The starting design is a nanobody (VHH) modelled against a carrier domain-containing protein from Pseudomonadota.

Target sequence: MTENKAIWQQTVALIEPFNKKAVPLTEETSFATGLEWDSLTVMDFVAAVEDEFDISISMNLQAEIETVGQLVAVIEKLVNEK

Starting nanobody: EVQLVESGGGLVQPGGSLTLSCAASGFTFGIAYMAWYRQAPGKKRELVAGIILPSVTDYADSVKGRFTISRDNAKNSVYLQMNSLRAEDTAVYYCAADVRVGLLSGERADYWGQGTLVTVSS

In silico complex, binder last:
């Protein structure tokens, strides 16, 4: 399999420094309710994602993303558009 | 078992409107890339519109401003609102889903509906 650097694995790695409660991560894990992140944590995390993947996630788009799976889908789309 | 069932196709006059619907089952709908494709006689199947989230959409240049894709995750459904229809929009329209099936591997699978015919004619 030539796809060992799946975007899922990269995204999970970016989440882990902020995952203080060691919540198991699935596609359905919510940032607000599952990981219990406050708005400052979300802002710091989004900046890390934007830097890691060299993408821009608008404020409107950030408001639409609720779960880890949704974020990965957005990253995949934005990365493939480059 | 994955199922995508299109409905709403039919005969419509130029300048008219039509709404296509696609009911999905058998996969995690809310994270799938959902799309409409179409195939006119003698032409290759082409992307019409795709959607991940309300603000994350794609449209073919030929339909921009006339067609709107939307999804309702509570109903596991995706929609295509088609306005200002033209003869060249005549085609079989297919609902499609592109789903991540391997989290660690990044493997994806494509699923297709059977299609619904849209005919734009006087």
């Amino acid at each position: 399999m030539t796809e060992n650097k799946a975007i899922w694995q990269q995204t999970v790695a970016l989440i882990e420094p902020f995952n203080k409660k060691a919540v198991p991560l699935t596609e359905e894990t919510s940032f607000a309710t599952g990981l219990e992140w406050d708005s400052l944590t979300v802002m710091d995390f989004v900046a890390a994602v934007e830097d890691e993947f060299d993408i821009s996630i608008s404020m409107n788009l950030q408001a639409e993303i609720e779960t880890v799976g949704q974020l990965v889908a957005v990253i995949e789309k934005l990365v493939n558009e480059k | 078992e994955v199922q995508l069932v299109e409905s709403g196709g039919g005969l419509v006059q130029p300048g008219g409107s039509l709404t296509l619907s696609c009911a999905a089952s058998g996969f995690t709908f809310g994270i799938a890339y959902m799309a409409w494709y179409r195939q006119a006689p003698g032409k290759k199947r082409e992307l019409v519109a795709g959607i991940i989230l309300p603000s994350v959409t794609d449209y073919a240049d030929s339909v921009k401003g006339r067609f709107t894709i939307s999804r309702d995750n509570a109903k596991n459904s995706v929609y295509l609102q088609m306005n200002s229809l033209r003869a060249e929009d005549t085609a079989v329209y297919y609902c499609a889903a592109d789903v991540r099936v391997g989290l660690l591997s990044g493997e994806r699978a494509d699923y297709w509906g059977q299609g619904t015919l849209v005919t734009v004619s006087s």

The structures and binding effects described here, however plausible, are computed rather than measured. Numbering runs sequentially along each chain, not by an antibody scheme, and residues belong to the binder unless labelled as the target's.

The nanobody sits on a mostly helical surface. In CDR2, Ile52 rests against target Ala73 and Lys77, Leu53 against target Gln70, and Val56 against target Leu61 and Lys77. Pro54 touches target Glu64, which Ser55 holds through backbone and side-chain hydrogen bonds. Asp58 forms a salt bridge with target Lys77 but lies near the like charge of target Glu81.

In CDR1, Ile31 meets target Glu27 and Gly69. In CDR3, Arg100 and Arg108 both pair with target Glu76, Leu103 lies against target Trp8 and Glu27, and Leu104 touches target Gln9. This design is the current lead at the outset.

## Variant 1

Asp58Pro + Ser105Thr is predicted to weaken binding greatly. No reliable bound structure emerges, so only the old contacts offer clues. Proline cannot pair with target Lys77 and may distort the local backbone. Ser105 only grazes the target, making position 58 the likelier cause.

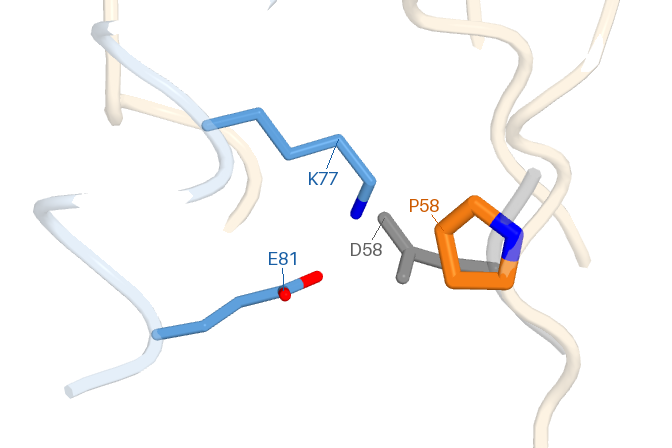
Asp58Pro, laid onto the earlier design's pose near target Lys77 and Glu81, with the old side chain gray, the new one orange and target residues blue. Only one of the repeated predictions is pictured each time, with dashes for its possible hydrogen bonds; the description keeps to bonds found in a majority of the models.

## Variant 2

With Ile52Pro + Thr57Ser, predicted affinity decreases sharply. The variant's placement is uncertain. Proline plausibly disturbs both the shape of CDR2 and the packing that Ile52 provides against target Ala73 and Lys77, whereas Thr57 has little contact to lose.

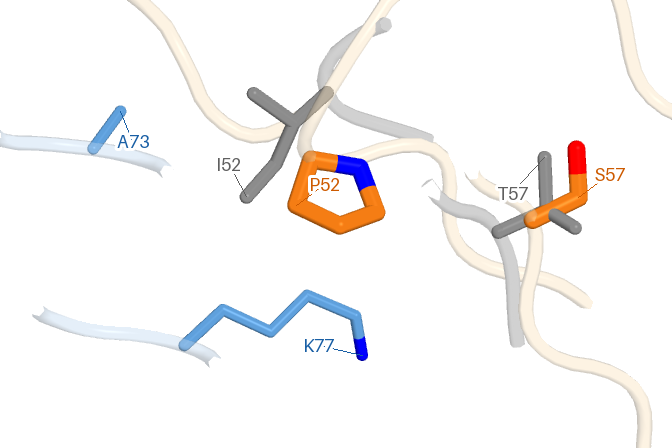
Ile52Pro + Thr57Ser, laid onto the earlier design's pose, with target Ala73 and Lys77.

## Variant 3

Leu103Val + Leu104Tyr underperforms the current lead in silico. The shorter valine may fall short of target Trp8, and tyrosine may be too bulky beside target Gln9. Without a dependable model of the complex, both remain conjectures.

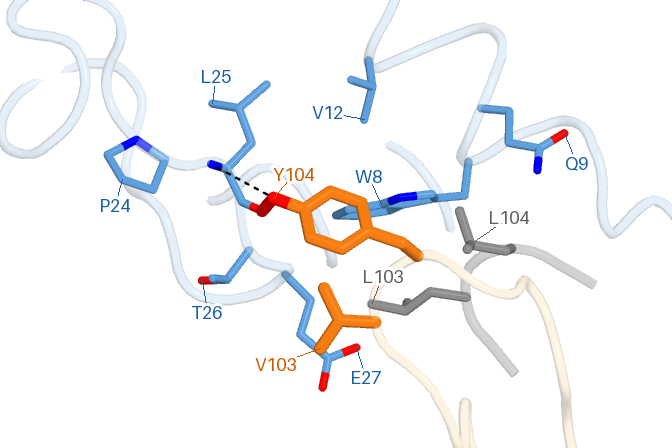
Leu103Val + Leu104Tyr, with target residues including Trp8, Gln9 and Glu27.

## Variant 4

Val56Leu + Arg100Ser + Leu103Val is expected to be a weaker binder. Its new contacts are unresolved. Serine lacks the reach that carries Arg100 to target Glu76, and valine shortens the side chain facing target Trp8. Either could mask the effect of a larger residue at position 56.

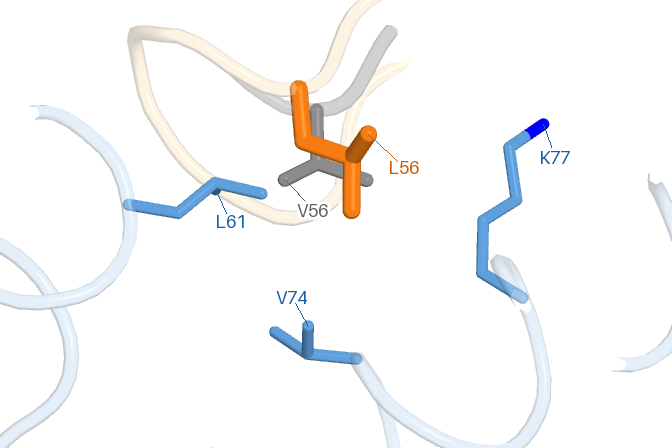
Val56Leu, with target Leu61, Val74 and Lys77.

## Variant 5

Predicted binding is reduced for Ile31Leu + Asp58Trp + Gly106Arg. Tryptophan removes the charge that pairs with target Lys77, leucine reshapes the side chain beside target Gly69, and losing glycine may restrict CDR3. No trustworthy pose is available to separate these possibilities.

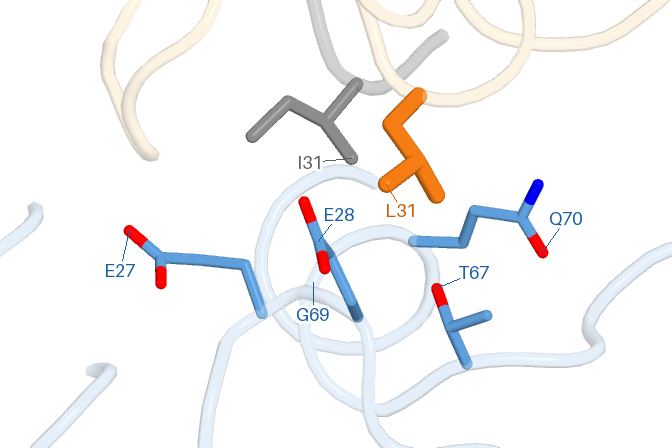
Ile31Leu, with target residues including Glu27, Gly69 and Gln70.

## Variant 6

Pro54Asn + Ser55His is expected to be a much weaker binder. Both original residues engage target Glu64. Although the variant cannot be placed reliably, a reasonable inference is that proline shapes the turn and the small serine fits close enough to hydrogen-bond to the carboxylate, an arrangement the replacements disturb.

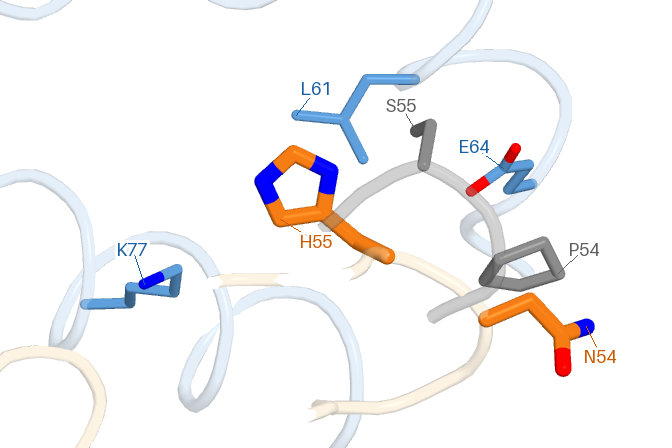
Pro54Asn + Ser55His, laid onto the earlier design's pose, with target Leu61, Glu64 and Lys77.

## Variant 7

Ile52Gln + Ser55Phe + Arg108Ser falls far behind the current lead in silico. Its binding geometry is uncertain, but each replacement has a plausible cost. Glutamine puts a polar group beside target Ala73, phenylalanine has no hydroxyl for target Glu64, and serine cannot form a salt bridge with target Glu76.

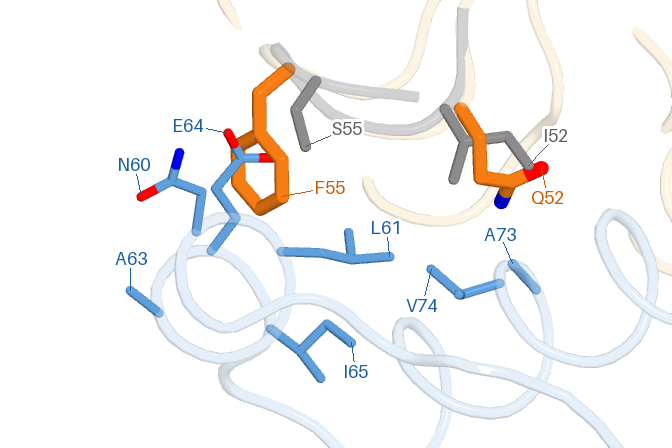
Ile52Gln + Ser55Phe, laid onto the earlier design's pose, with target residues including Leu61, Glu64 and Ala73.

## Variant 8

For Val56Leu + Arg100Gly, predicted affinity decreases. No dependable complex is obtained. As in variant 4, Leu56 arrives with a much shorter residue at position 100, which may leave the surface around target Glu76 uncovered. Neither variant isolates the leucine's effect.

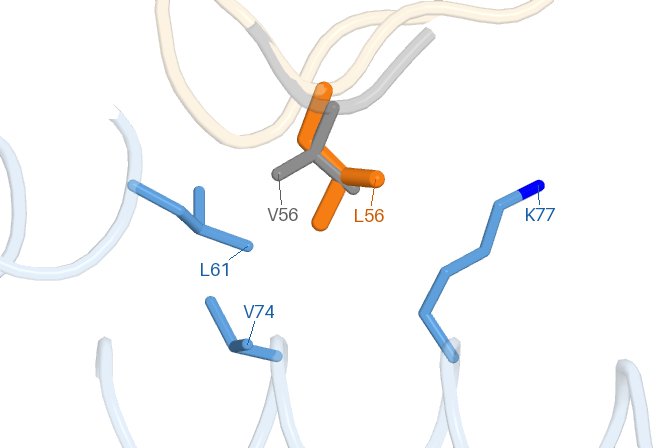
Val56Leu beside target Leu61, Val74 and Lys77.

## Variant 9

Leu53Ile + Ser105Lys + Arg108Trp is predicted to weaken binding. Tryptophan gives up the charge pairing with target Glu76, and isoleucine branches closer to the backbone, perhaps fitting less well near target Gln70. Ser105 is peripheral. The new contacts are too uncertain to test these ideas.

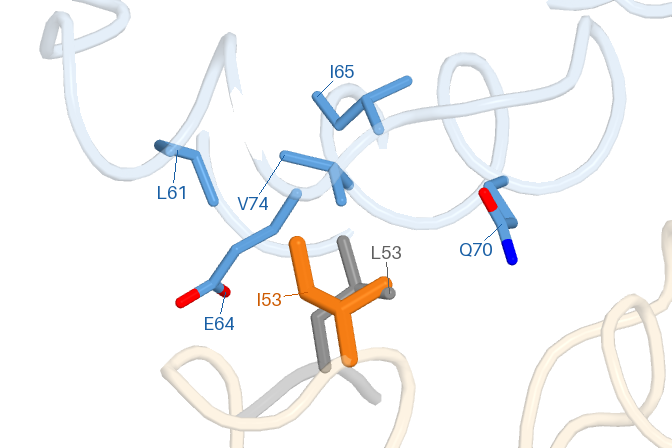
Leu53Ile, with target residues including Leu61, Ile65 and Gln70.

## Variant 10

Ile31Gln + Val56Leu is predicted to strengthen binding greatly. Leu56 keeps the valine's contacts with target Leu61 and Lys77 and also reaches target Val74. Nearby, Leu53 now settles against target Leu61, Glu64 and Ile65. Gln31 stays on target Gly69 while exchanging target Glu27 for Gln70.

Fuller coverage of the target's hydrophobic patch by CDR2 is a plausible explanation, though the two replacements share the credit. The result also suggests that Leu56's companions caused the losses in variants 4 and 8. Both replacements carry forward in the current lead.

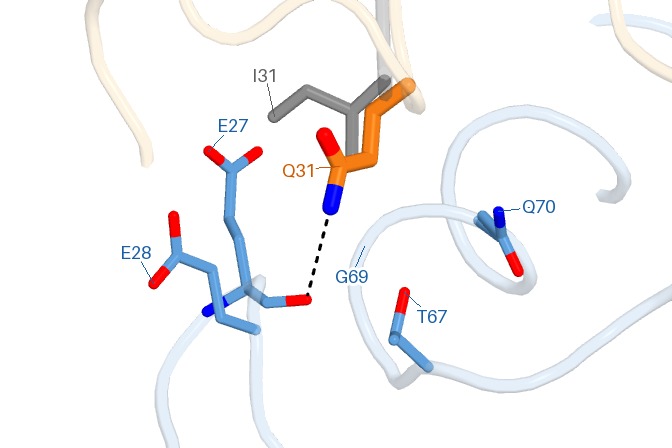
Ile31Gln, with target residues including Glu27, Gly69 and Gln70.

## Variant 11

With Gly30Ser + Gln31Ile + Arg100Met, predicted binding is improved. Met100 gives up the salt bridge to target Glu76 and lies against target Asn4 and Val72. Ile31 regains target Glu27 while keeping target Gly69 and Gln70. Ser30, like the glycine, only brushes target Gln70.

The charge at position 100 thus appears dispensable. Given the earlier results with serine and glycine, a side chain long enough to pack may matter more. This variant becomes the current lead, with all three replacements kept.

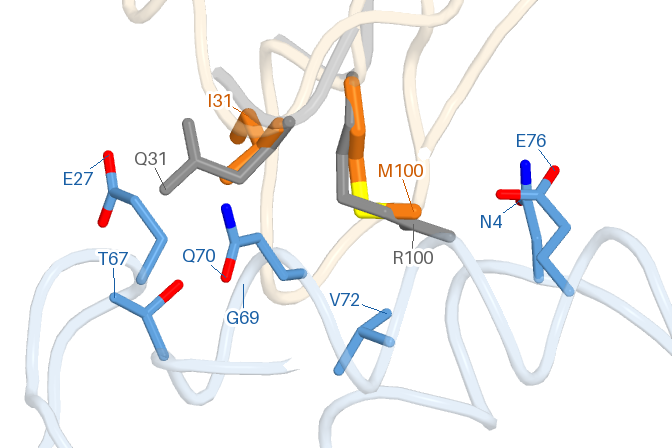
Gln31Ile + Arg100Met, with target residues including Asn4, Glu27, Val72 and Glu76.

## Variant 12

Predicted affinity decreases steeply with Leu103Tyr + Arg108Asn. Neither new residue keeps a stable contact, so Leu103's packing against target Trp8 and Glu27 and Arg108's salt bridge to target Glu76 both disappear. The nanobody shifts: Thr28 and the Ser30 backbone gain hydrogen bonds to target Glu28 and Gln70, respectively, while Ser55 leaves target Asn60. These CDR1 gains apparently cannot offset the CDR3 losses.

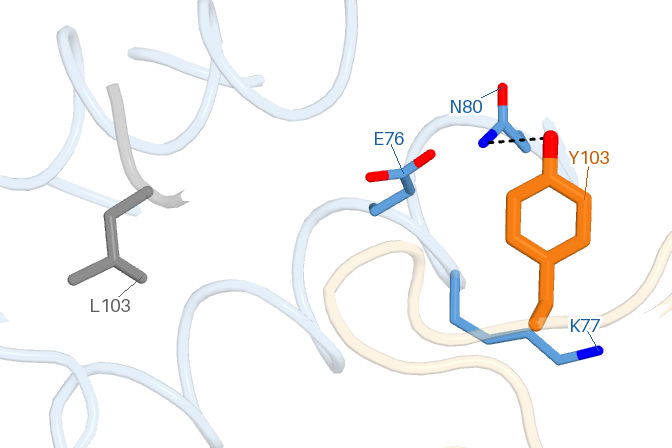
Leu103Tyr, with the old binder laid onto the new pose and target Glu76, Lys77 and Asn80 drawn.

## Variant 13

Thr28Ala + Ser55Gln is expected to be a far weaker binder. In the current lead, Thr28 makes only glancing contact, while Ser55 nestles against target Asn60 and Leu61 and hydrogen-bonds to target Glu64. Glutamine can also donate hydrogen bonds but is probably too long here, although no reliable structure confirms this.

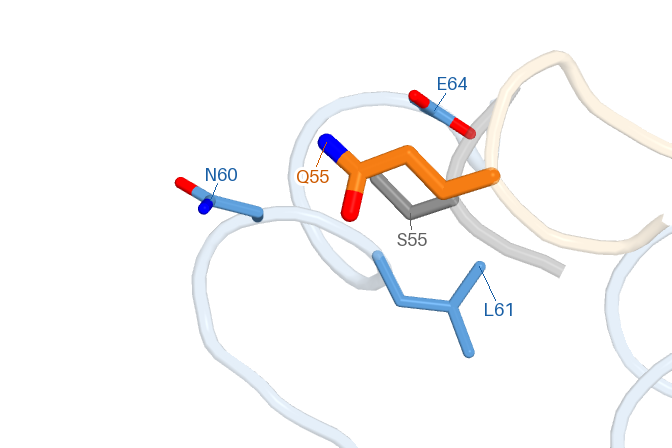
Ser55Gln, with target Asn60, Leu61 and Glu64.

## Variant 14

Tyr33Phe + Leu53Ile + Asp58Leu underperforms by a wide margin in silico. The complex is poorly defined. Leu58 cannot keep the salt bridge to target Lys77, and Ile53 may spoil the leucine's fit against target Leu61, Glu64 and Ile65. Tyr33 only skims target Lys77, so the contacts say little about losing its hydroxyl.

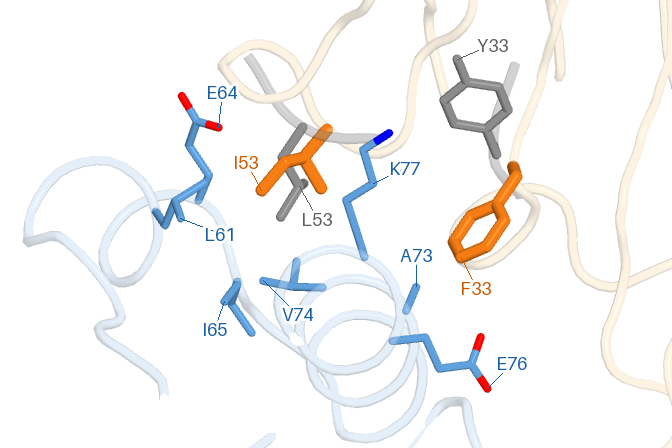
Tyr33Phe + Leu53Ile, with target residues including Leu61, Ile65 and Lys77.

## Variant 15

Predicted binding is greatly reduced by Asp58Glu + Gly106Leu + Arg108Thr. Glu58 preserves the salt bridge to target Lys77, but Thr108 loses the one to target Glu76 and touches target Met1 instead. Leu106 finds no lasting partner. As the binder moves, Leu103 leaves target Trp8 and Ser55 leaves target Asn60, while Thr28 gains a hydrogen bond to target Glu28. The two CDR3 replacements seem the likelier causes.

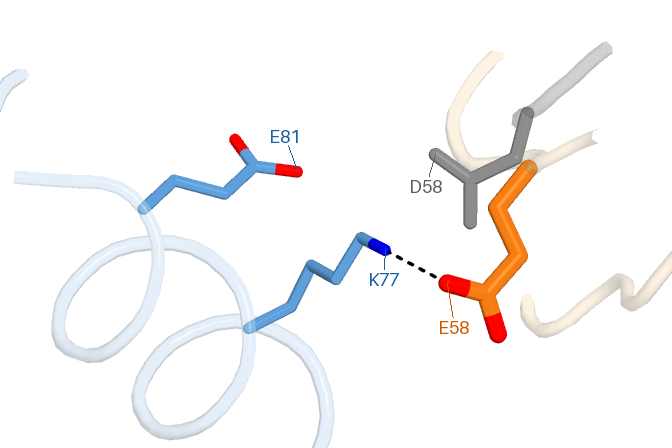
Asp58Glu, with target Lys77 and Glu81.

## Variant 16

Ala32Ser + Pro54Lys + Arg108Asn is predicted to weaken binding severely. Lysine might seem suited to target Glu64, but it sacrifices the rigid proline that rests there, and asparagine removes the charge facing target Glu76. Ala32 has no consistent contact to lose. With the pose unresolved, the individual costs are unclear.

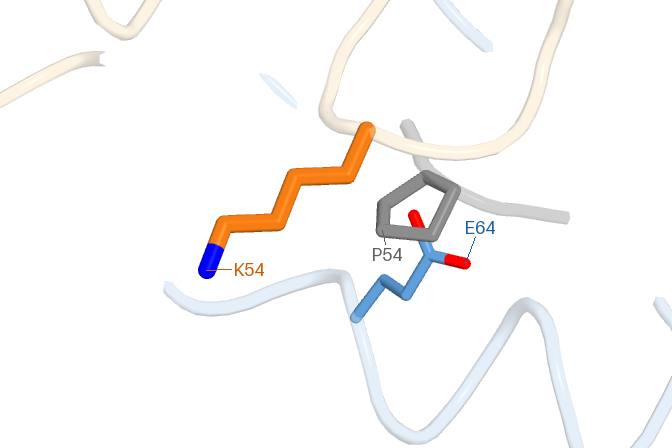
Pro54Lys, with target Glu64.

## Variant 17

Ile31Ser + Ile52Val outperforms the current lead in silico. Val52 retains target Ala73 and Lys77 and adds target Val74, while Ser31 keeps only target Gly69. Elsewhere, Thr28 now rests on target Glu27 and hydrogen-bonds to target Glu28, and Met100 reaches target Trp8. The smaller side chains may let the loops seat more closely, though neither is tested alone. Both are carried forward.

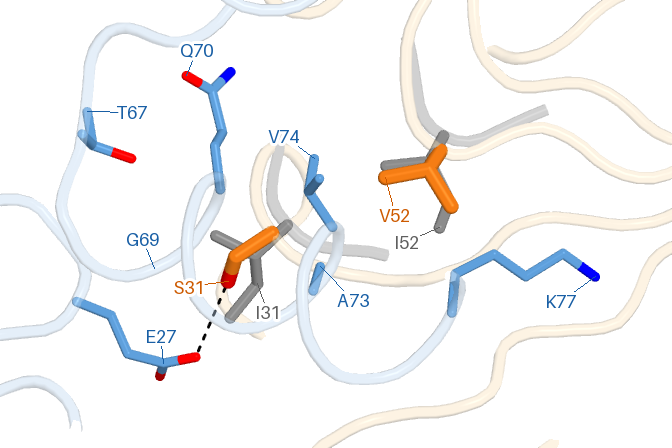
Ile31Ser + Ile52Val, with target residues including Gly69, Ala73, Val74 and Lys77.

## Final design

Variant 17 is the best of the series and is expected to be a much stronger binder than the starting design. It differs from the start by Gly30Ser + Ile31Ser + Ile52Val + Val56Leu + Arg100Met, and its interface is modelled with confidence.

Final sequence: EVQLVESGGGLVQPGGSLTLSCAASGFTFSSAYMAWYRQAPGKKRELVAGIVLPSLTDYADSVKGRFTISRDNAKNSVYLQMNSLRAEDTAVYYCAADVMVGLLSGERADYWGQGTLVTVSS

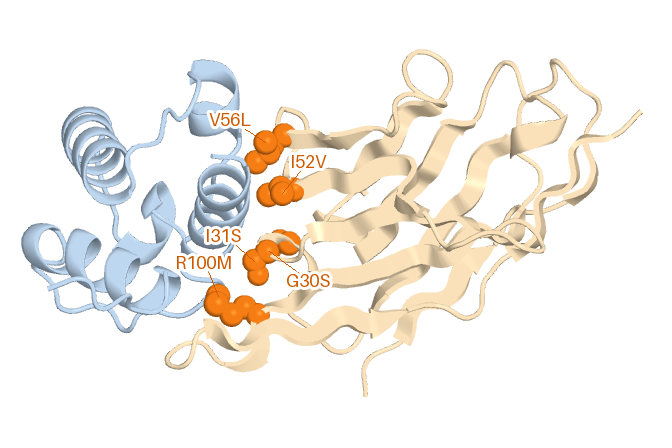
The whole final complex, with the target pale blue, the binder pale orange and side chains that differ from the start as orange spheres.

## What the predictions favor

Every variant combines replacements, so preferences at single positions are inferences.

The predictions favor an aliphatic CDR2 surface over target Leu61, Ile65, Ala73, Val74 and Lys77, with a compact valine at position 52 and leucines at 53 and 56. Between them, the rigid Pro54 and small, hydrogen-bonding Ser55 suit target Glu64. Every variant that enlarges Ser55 shows a large predicted loss.

Two salt bridges are worth preserving: Asp58 with target Lys77, and Arg108 with target Glu76. All variants replacing either binder residue underperform in silico. Position 100 appears to need reach more than charge, with methionine covering target Trp8 and Val72, and Leu103 adds further packing on that tryptophan. Position 31 is more tolerant, and the best design has a small serine there while Thr28 hydrogen-bonds to target Glu27 and Glu28.

The predictions argue against proline at 52 or 58, isoleucine at 53, losing Pro54, bulk at 55, very short residues at 100, valine or tyrosine at 103, and neutral side chains at 58 or 108.